Designing a minibinder against NrdI

The target is the protein NrdI from the Terrabacteria group.

Target sequence: MLIVYASKTGNVERFVRKLPAPRLLRICTGEEEVSEPCVLLTYTTGLGQVPPEVERFARRNQTHIRAVAASGNRNWGSNYAKAADRLAASFGFKVIHKFELSGRTEDVTRFWEGVRALALPRA

Starting minibinder, 67 residues: QMTPAEYLLEDMKDMELPGVPPSILDKYVKYLEDKIKKGIKVSRKELKKLAKELLKDIEEYRKRASQ

All structures and binding effects here are predictions from computer-modelled interfaces, not measurements.

The first design changes the binder by Asp11→Tyr/Glu16→Tyr/Leu54→Ile, and per the model this probably lowers affinity for the target by a large margin. In the starting binder, Asp11 on helix 1 hydrogen-bonds to the target's Trp76 and rests against it. Leu54 on helix 3 meets the same tryptophan, and Glu16, in the loop after helix 1, lies against the target's Gln49. The variant cannot be placed reliably on NrdI, so its new contacts are unknown. A tyrosine ring may be too bulky for the space Asp11 occupies, though any of the three changes could be responsible. The starting design remains the incumbent, the best so far and the base for the next changes.

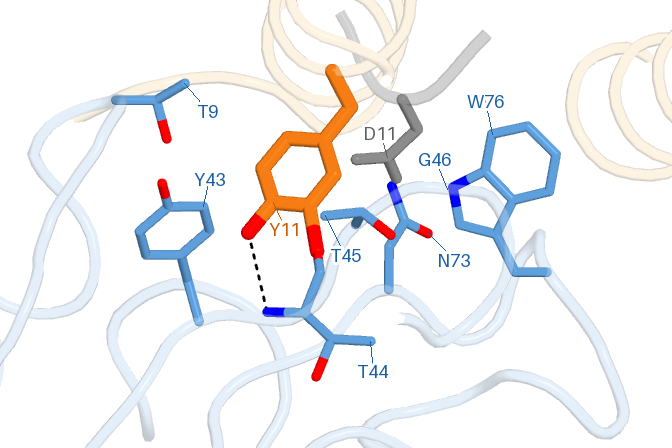
Asp11→Tyr, with the old side chain in gray, the new one in orange, and target residues including Thr45, Asn73 and Trp76 in blue. These views use one predicted model apiece and draw its polar contacts as dashes; some don't hold up in repeat predictions, and the text doesn't count them.

The Leu8→Ala/Asp14→Thr/Met15→Ile variant seemingly has much lower predicted affinity than the incumbent. The binder's Leu8, on helix 1, touches the target's Asn75 and Trp76. Further along that helix, Asp14 makes a salt bridge to the target's Lys8 and a hydrogen bond to its Thr45, while the binder's loop residue Met15 lies across the target's Gly46, Leu47 and Trp76. No trustworthy complex emerges for the variant. Shortening a leucine, removing a charge and replacing a flexible methionine with a branched residue plausibly takes away too much at once.

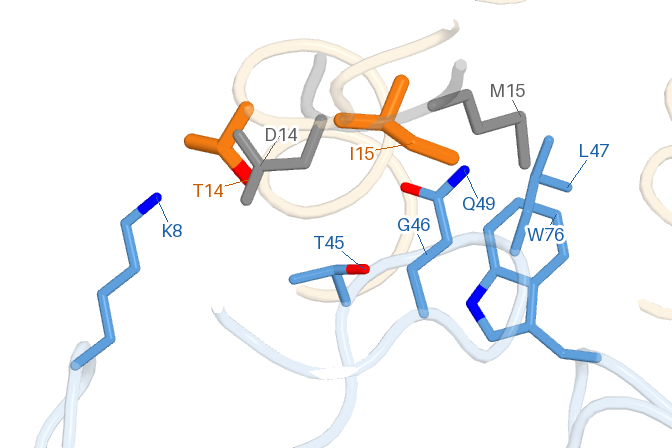
Met15→Ile and Asp14→Thr, with target residues including Lys8, Thr45, Gly46 and Trp76.

Per the model, Tyr7→Val/Asp14→Phe/Leu47→Phe probably impairs recognition of the target severely. Tyr7, on the binder's helix 1, leans on the target's Thr9, Asn11 and Leu101 and hydrogen-bonds to its Asn11 and Arg14. The binder's own Leu47, on helix 3, only grazes the target's Asn75. With no dependable arrangement to inspect, the explanation has to come from chemistry: valine lacks the reach and hydroxyl of tyrosine, and phenylalanine cannot reproduce the salt bridge made by Asp14.

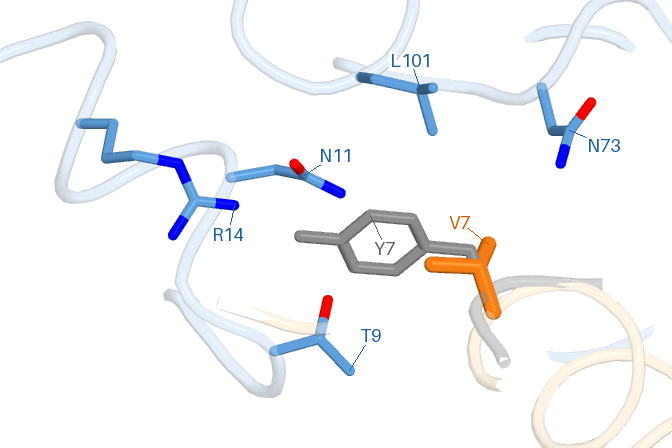
Tyr7→Val, laid onto the earlier design's pose, with the target's Thr9, Asn11, Arg14 and Leu101.

Under the single change Ala51→Val, predicted binding to the target is greatly impaired. Ala51 sits on the binder's helix 3 with its methyl group against the target's Asn75 and Trp76. Valine adds just two carbons, yet the model no longer settles on a bound position. The likely reading is that the helix passes too close to this target loop to accommodate a branched side chain.

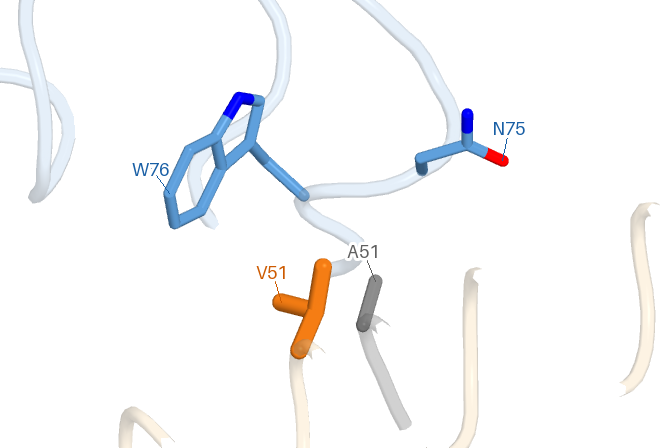
Ala51→Val beside the target's Asn75 and Trp76.

Next is the binder carrying Tyr7→Leu/Glu16→Leu/Leu55→Ile, which underperforms the incumbent in predicted binding. Leu7 keeps contact with the target's Thr9 and Leu101 but cannot make tyrosine's hydrogen bonds to Asn11 and Arg14. Leu16 still lies against the target's Gln49 and bonds to it through the backbone. On helix 3, Leu55 touches both Leu47 and Trp76 of the target, whereas Ile55 reaches only the tryptophan. Elsewhere, the binder's Asp11 gains a hydrogen bond to the target's Asn73, and Asp14 loses its bond to the target's Thr45. The losses appear to outweigh the gains, though no one change can be singled out.

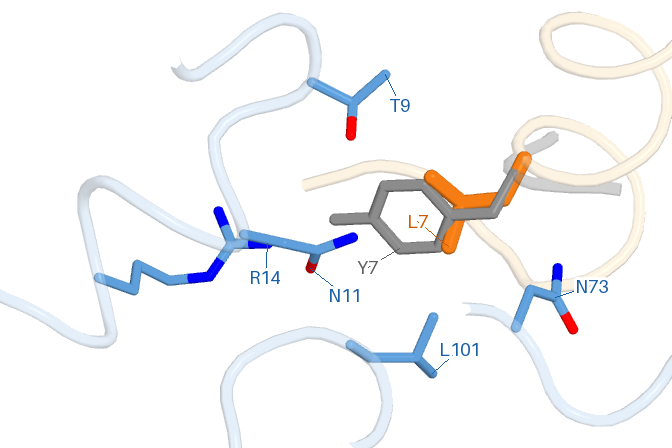
Tyr7→Leu among the target's Thr9, Asn11, Arg14 and Leu101.

According to the model, Tyr7→Ala/Leu8→Tyr/Asp11→Ser probably lowers affinity sharply. All three positions lie on the face of helix 1 that meets NrdI, and the variant has no reliable docked structure. Alanine removes the ring that covers the target's Thr9 and Leu101, while the other two changes put a larger residue and a smaller one next to its Trp76. Together they may spoil the fit of the whole helix face.

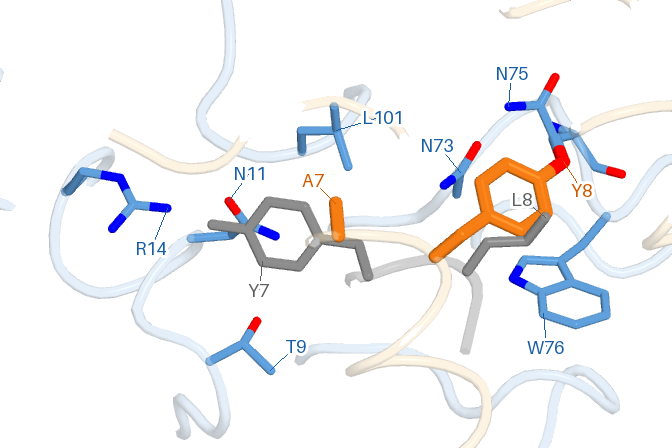
Tyr7→Ala and Leu8→Tyr, with target residues including Thr9, Asn11, Asn75, Trp76 and Leu101.

Compared with the incumbent, the Tyr7→Lys/Lys48→Thr/Ala51→Ser variant appears to have far lower computed affinity. Its placement is too uncertain to yield contacts. Lysine at binder position 7 would bring a positive charge near the target's Arg14, and serine would put a hydroxyl where Ala51 fits against the target's Asn75 and Trp76. Either could be costly. Lys48, on helix 3, only brushes that asparagine, but its replacement may contribute too.

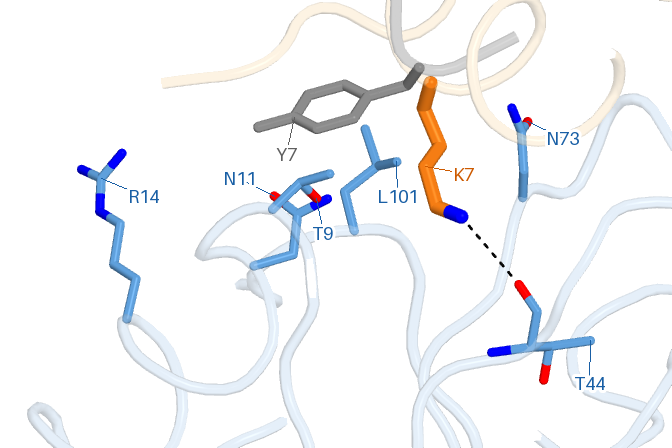
Tyr7→Lys with the target's Thr9, Asn11, Arg14 and Leu101.

Per the model, Asp11→Glu on its own probably impairs recognition of the target. The longer side chain keeps its charge and its hydrogen bond to the target's Trp76, and it now also touches and bonds to the target's Asn73. Other binder residues give ground, however: Leu8 leaves the target's Asn75, Asp14 loses its bond to the target's Thr45, and Leu55 parts from the target's Leu47. The extra reach may come at the price of shifting how the binder sits.

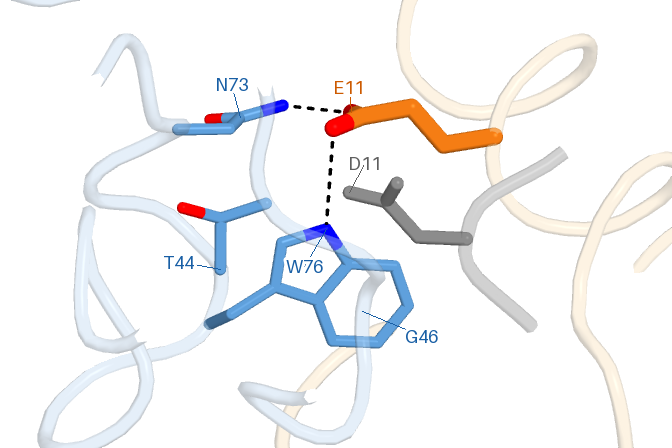
Asp11→Glu near the target's Thr44, Gly46, Asn73 and Trp76.

Modelled binding under Leu8→Arg/Asp14→Glu/Glu16→Phe is heavily impaired. The design puts a long, charged side chain where the binder's Leu8 meets the target's Trp76, lengthens the acid that pairs with the target's Lys8, and sets an aromatic ring beside its Gln49. No convincing bound structure results. Every design that replaces Leu8 has fared this way, which suggests the leucine is useful, although other changes always accompany its loss.

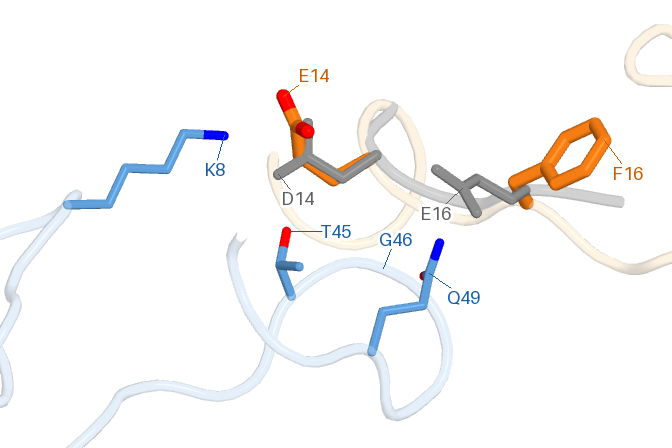
Asp14→Glu and Glu16→Phe, laid onto the earlier design's pose, with the target's Lys8, Thr45, Gly46 and Gln49.

Here the binder carries Lys48→Arg, and it outperforms the incumbent in predicted binding. Both residues make only glancing contact from helix 3 to the target's Asn75, so the contacts do not explain the gain. Arginine keeps the positive charge and spreads it over a broad, flat group, which might sit better beside an asparagine. This design becomes the incumbent, and Arg48 is carried forward.

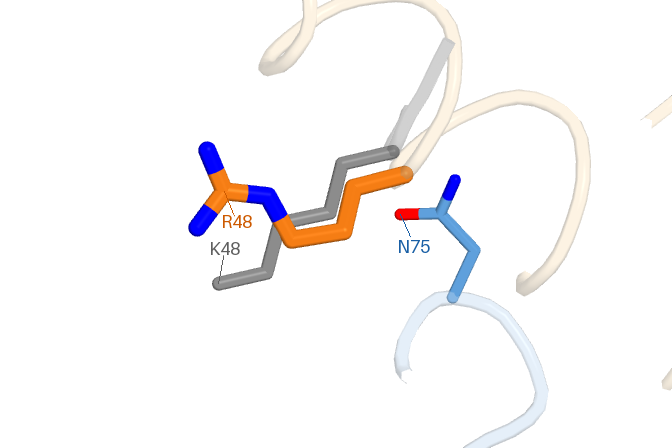
Lys48→Arg next to the target's Asn75.

Per the model, Tyr7→Gln/Tyr28→His/Leu50→Ile probably lowers affinity relative to the new incumbent. Gln7 hydrogen-bonds to the target's Thr9 and Asn11 and still touches Leu101, but tyrosine's bond to the target's Arg14 is gone. Binder positions 28, on helix 2, and 50, on helix 3, have no consistent contact with NrdI before or after. Although Asp11 picks up a bond to the target's Asn73, the binder gives up Glu10's salt bridge to the target's Lys8, Asp14's bond to its Thr45 and Glu16's contact with its Gln49. That pattern suggests a looser hold along helix 1 and the following loop.

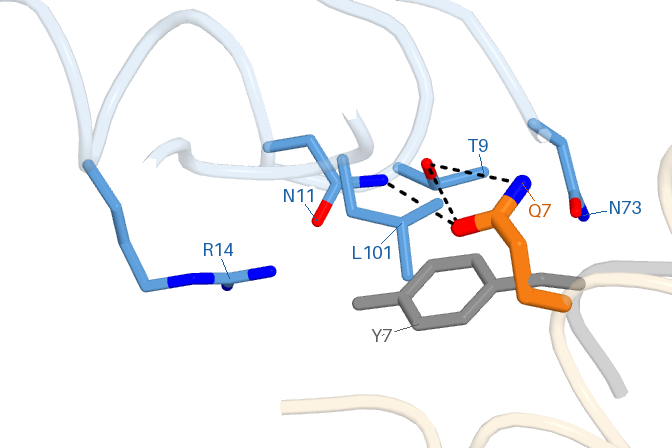
Tyr7→Gln in the three-change design, with the target's Thr9, Asn11, Arg14 and Leu101.

With Tyr7→Gln alone, predicted affinity is seemingly far lower than the incumbent's. The glutamine makes the same contacts as in the previous design, and the binder's Glu10, Asp14 and Glu16 suffer the same losses. In this background, then, trading the aromatic ring for a slimmer amide is enough to do the damage. The contacts do not make clear why the drop is milder when His28 and Ile50 are present.

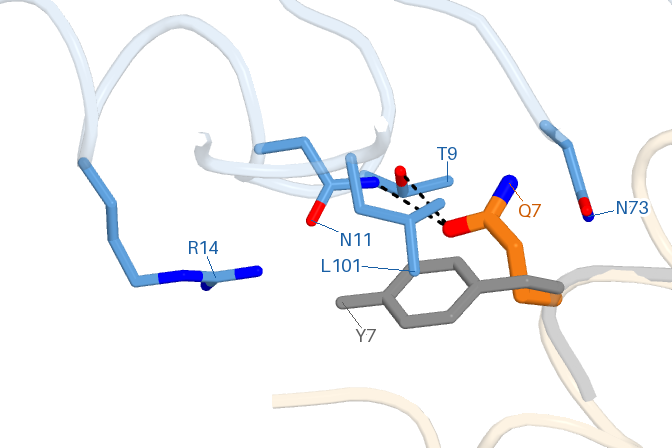
Tyr7→Gln as a single change, with the target's Thr9, Asn11, Arg14, Asn73 and Leu101.

The model indicates that Leu47→Gln, on the binder's helix 3, probably impairs recognition of the target. Where leucine hardly reaches the target's Asn75, glutamine rests against it and forms a hydrogen bond. The binder's Arg44 also gains a bond to that asparagine and a salt bridge to the target's Glu100. Meanwhile Met2 leaves the target's Thr9, and Glu10 and Asp14 lose their polar links to the target's Lys8 and Thr45. New polar contacts must repay the cost of shedding water, and these may not earn enough to cover what is lost elsewhere.

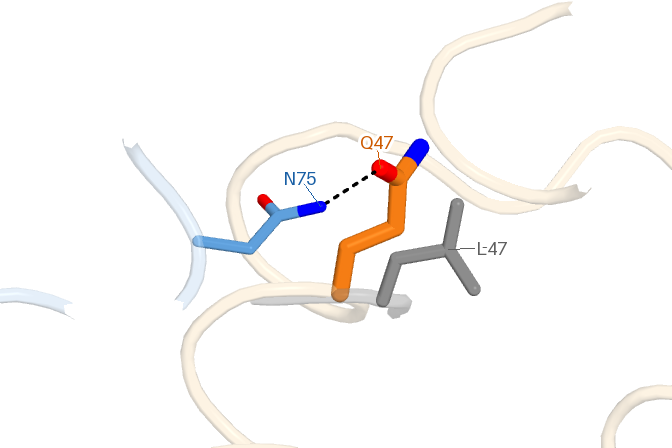
The binder's Leu47→Gln beside the target's Asn75.

Under Asp11→Glu, now made in the presence of Arg48, predicted binding is strongly impaired. As before, Glu11 engages both Asn73 and Trp76 of the target, where aspartate engages only the tryptophan. The binder's Arg44 gains a salt bridge to the target's Glu100, but Leu8, Glu10 and Asp14 lose their respective links to the target's Asn75, Lys8 and Thr45. Again the longer acid seems to unsettle its neighbours on helix 1.

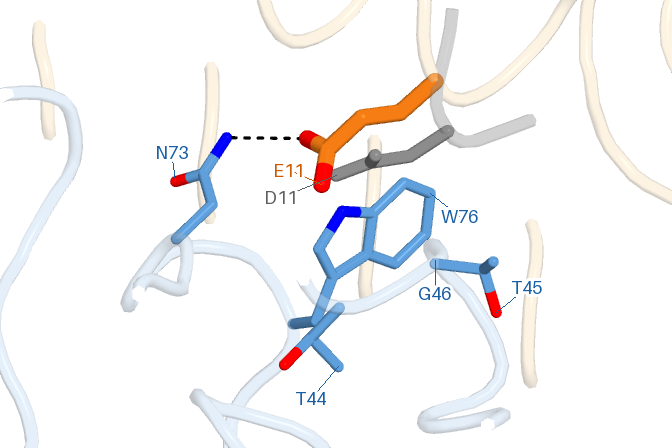
Asp11→Glu with the target's Thr44, Thr45, Gly46, Asn73 and Trp76.

Next is the binder carrying Tyr7→Gln/Asp11→Glu/Glu16→Pro, which outperforms the incumbent in predicted binding by a wide margin. Gln7 hydrogen-bonds to the target's Thr9 and Asn11, in place of tyrosine's bonds to Asn11 and Arg14, and Glu11 bonds to the target's Asn73 as well as Trp76. Pro16 keeps the backbone hydrogen bond that Glu16 makes to the target's Gln49 in the incumbent, and settles against the target's Thr45. The binder's Asp14 and Ile58 gain contact with the target's Lys8 and Leu47 respectively, while Met2, Leu8 and Glu10 give up links to the target's Thr9, Asn75 and Lys8.

Two of these changes are each very unfavourable when made alone in the same incumbent. Proline restricts the backbone and may hold the loop in a shape that suits Gln7 and Glu11, or those two may depend on each other. Neither proline alone nor the pair alone is tested, so the credit belongs to the combination. All three changes join Arg48 in the new incumbent.

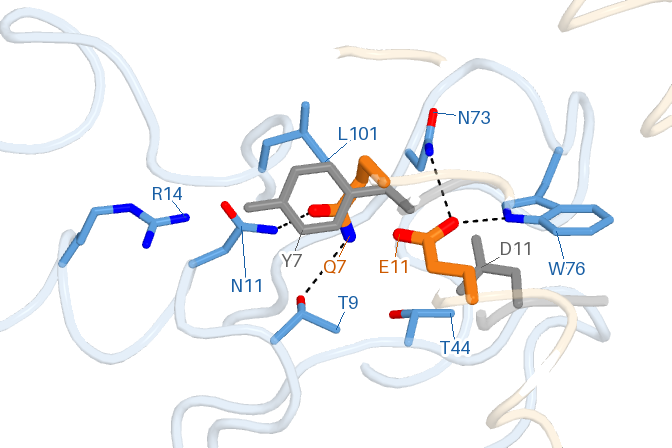
Tyr7→Gln and Asp11→Glu, with target residues including Thr9, Asn11, Asn73, Trp76 and Leu101.

Per the model, Ala51→Leu probably lowers affinity drastically. The binder's alanine still fits against the target's Asn75 and Trp76 in the incumbent, and with leucine no credible complex is found. Leucine is comfortable in helices, unlike valine, so their shared outcome points to a lack of room more than to a weakened helix.

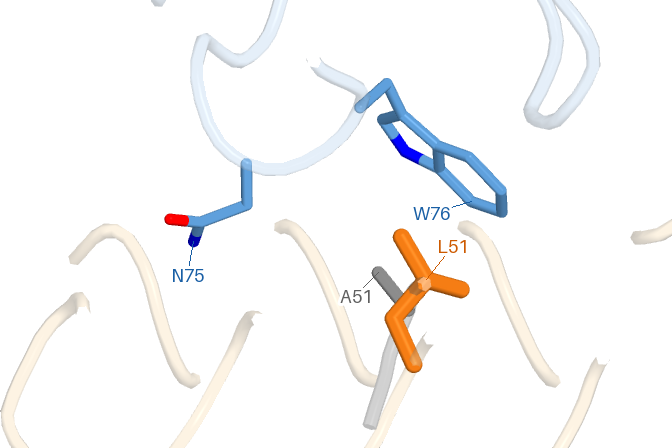
Ala51→Leu beside the target's Asn75 and Trp76.

The Met15→Gln variant's computed affinity is apparently much lower than the incumbent's. From the binder's loop, methionine lies snugly on the target's Gly46 and Trp76, whereas glutamine merely skims its Gly46 and Leu47. Gains elsewhere, including a salt bridge from the binder's Asp14 to the target's Lys8, do not compensate. The two side chains are similar in length, so this spot probably needs methionine's nonpolar character.

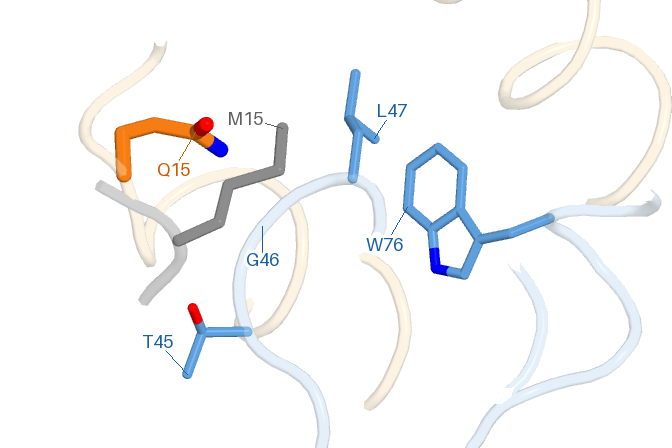
Met15→Gln with the target's Thr45, Gly46, Leu47 and Trp76.

According to the model, Leu55→Tyr probably impairs recognition of the target to a large degree. The leucine on helix 3 touches only the target's Trp76 in the incumbent. Tyrosine also reaches the target's Leu47 and Asn79, and hydrogen-bonds to Asn79 and to the backbone of Gly46 and Trp76. But the binder's Ala51 loses touch with the target's Asn75, and Ile58 with the target's Leu47. The larger ring may wedge helix 3 out of its close fit, despite its own added contacts.

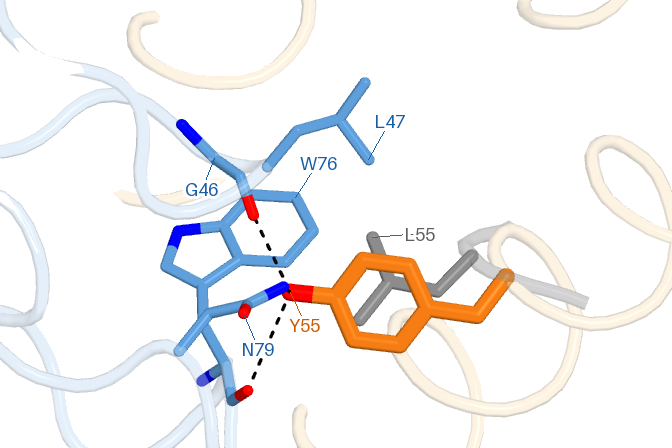
Leu55→Tyr among the target's Gly46, Leu47, Trp76 and Asn79.

The best design overall carries Tyr7→Gln/Asp11→Glu/Glu16→Pro/Lys48→Arg. It is predicted to bind far better than the starting design, and its interface is modelled with confidence.

Final sequence: QMTPAEQLLEEMKDMPLPGVPPSILDKYVKYLEDKIKKGIKVSRKELRKLAKELLKDIEEYRKRASQ

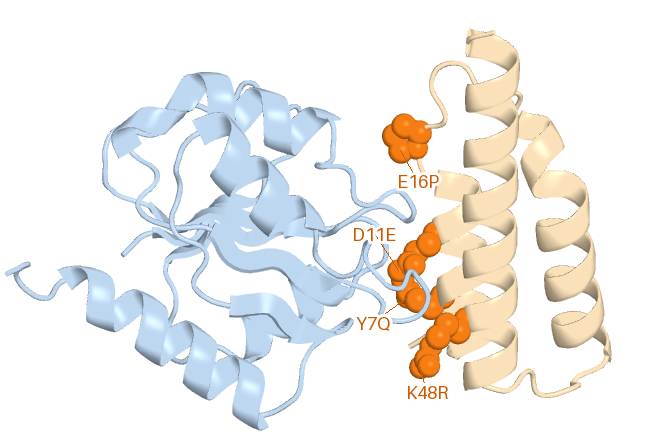
The whole final complex, with the target in pale blue, the binder in pale orange and the side chains that differ from the start as orange spheres.

The predictions favor a binder that surrounds NrdI's Trp76 with nonpolar side chains: Leu8 and Met12 from helix 1, Met15 from the loop, and Ala51, Leu54 and Leu55 from helix 3, with Ile58 covering the target's Leu47 nearby. Single changes give the clearest guidance at three of these. Position 51 does best kept small, 15 nonpolar, and 55 about the size of leucine. At the edge of this patch, arginine is preferred to lysine at binder position 48, beside the target's Asn75.

Along helix 1 and its loop, the predictions favor a matched set: glutamine at 7 to bond with the target's Thr9 and Asn11, glutamate at 11 to reach its Asn73 and Trp76, and proline at 16 against its Thr45. Asp14 stays beside the target's Lys8, though it is only ever replaced along with other residues. They disfavor introducing Gln7 or Glu11 alone, adding bulk at 51 or 55, and putting a polar amide at 15. They also disfavor extra hydrogen bonds that come at the expense of the existing fit, as with glutamine at binder position 47 or tyrosine at 55.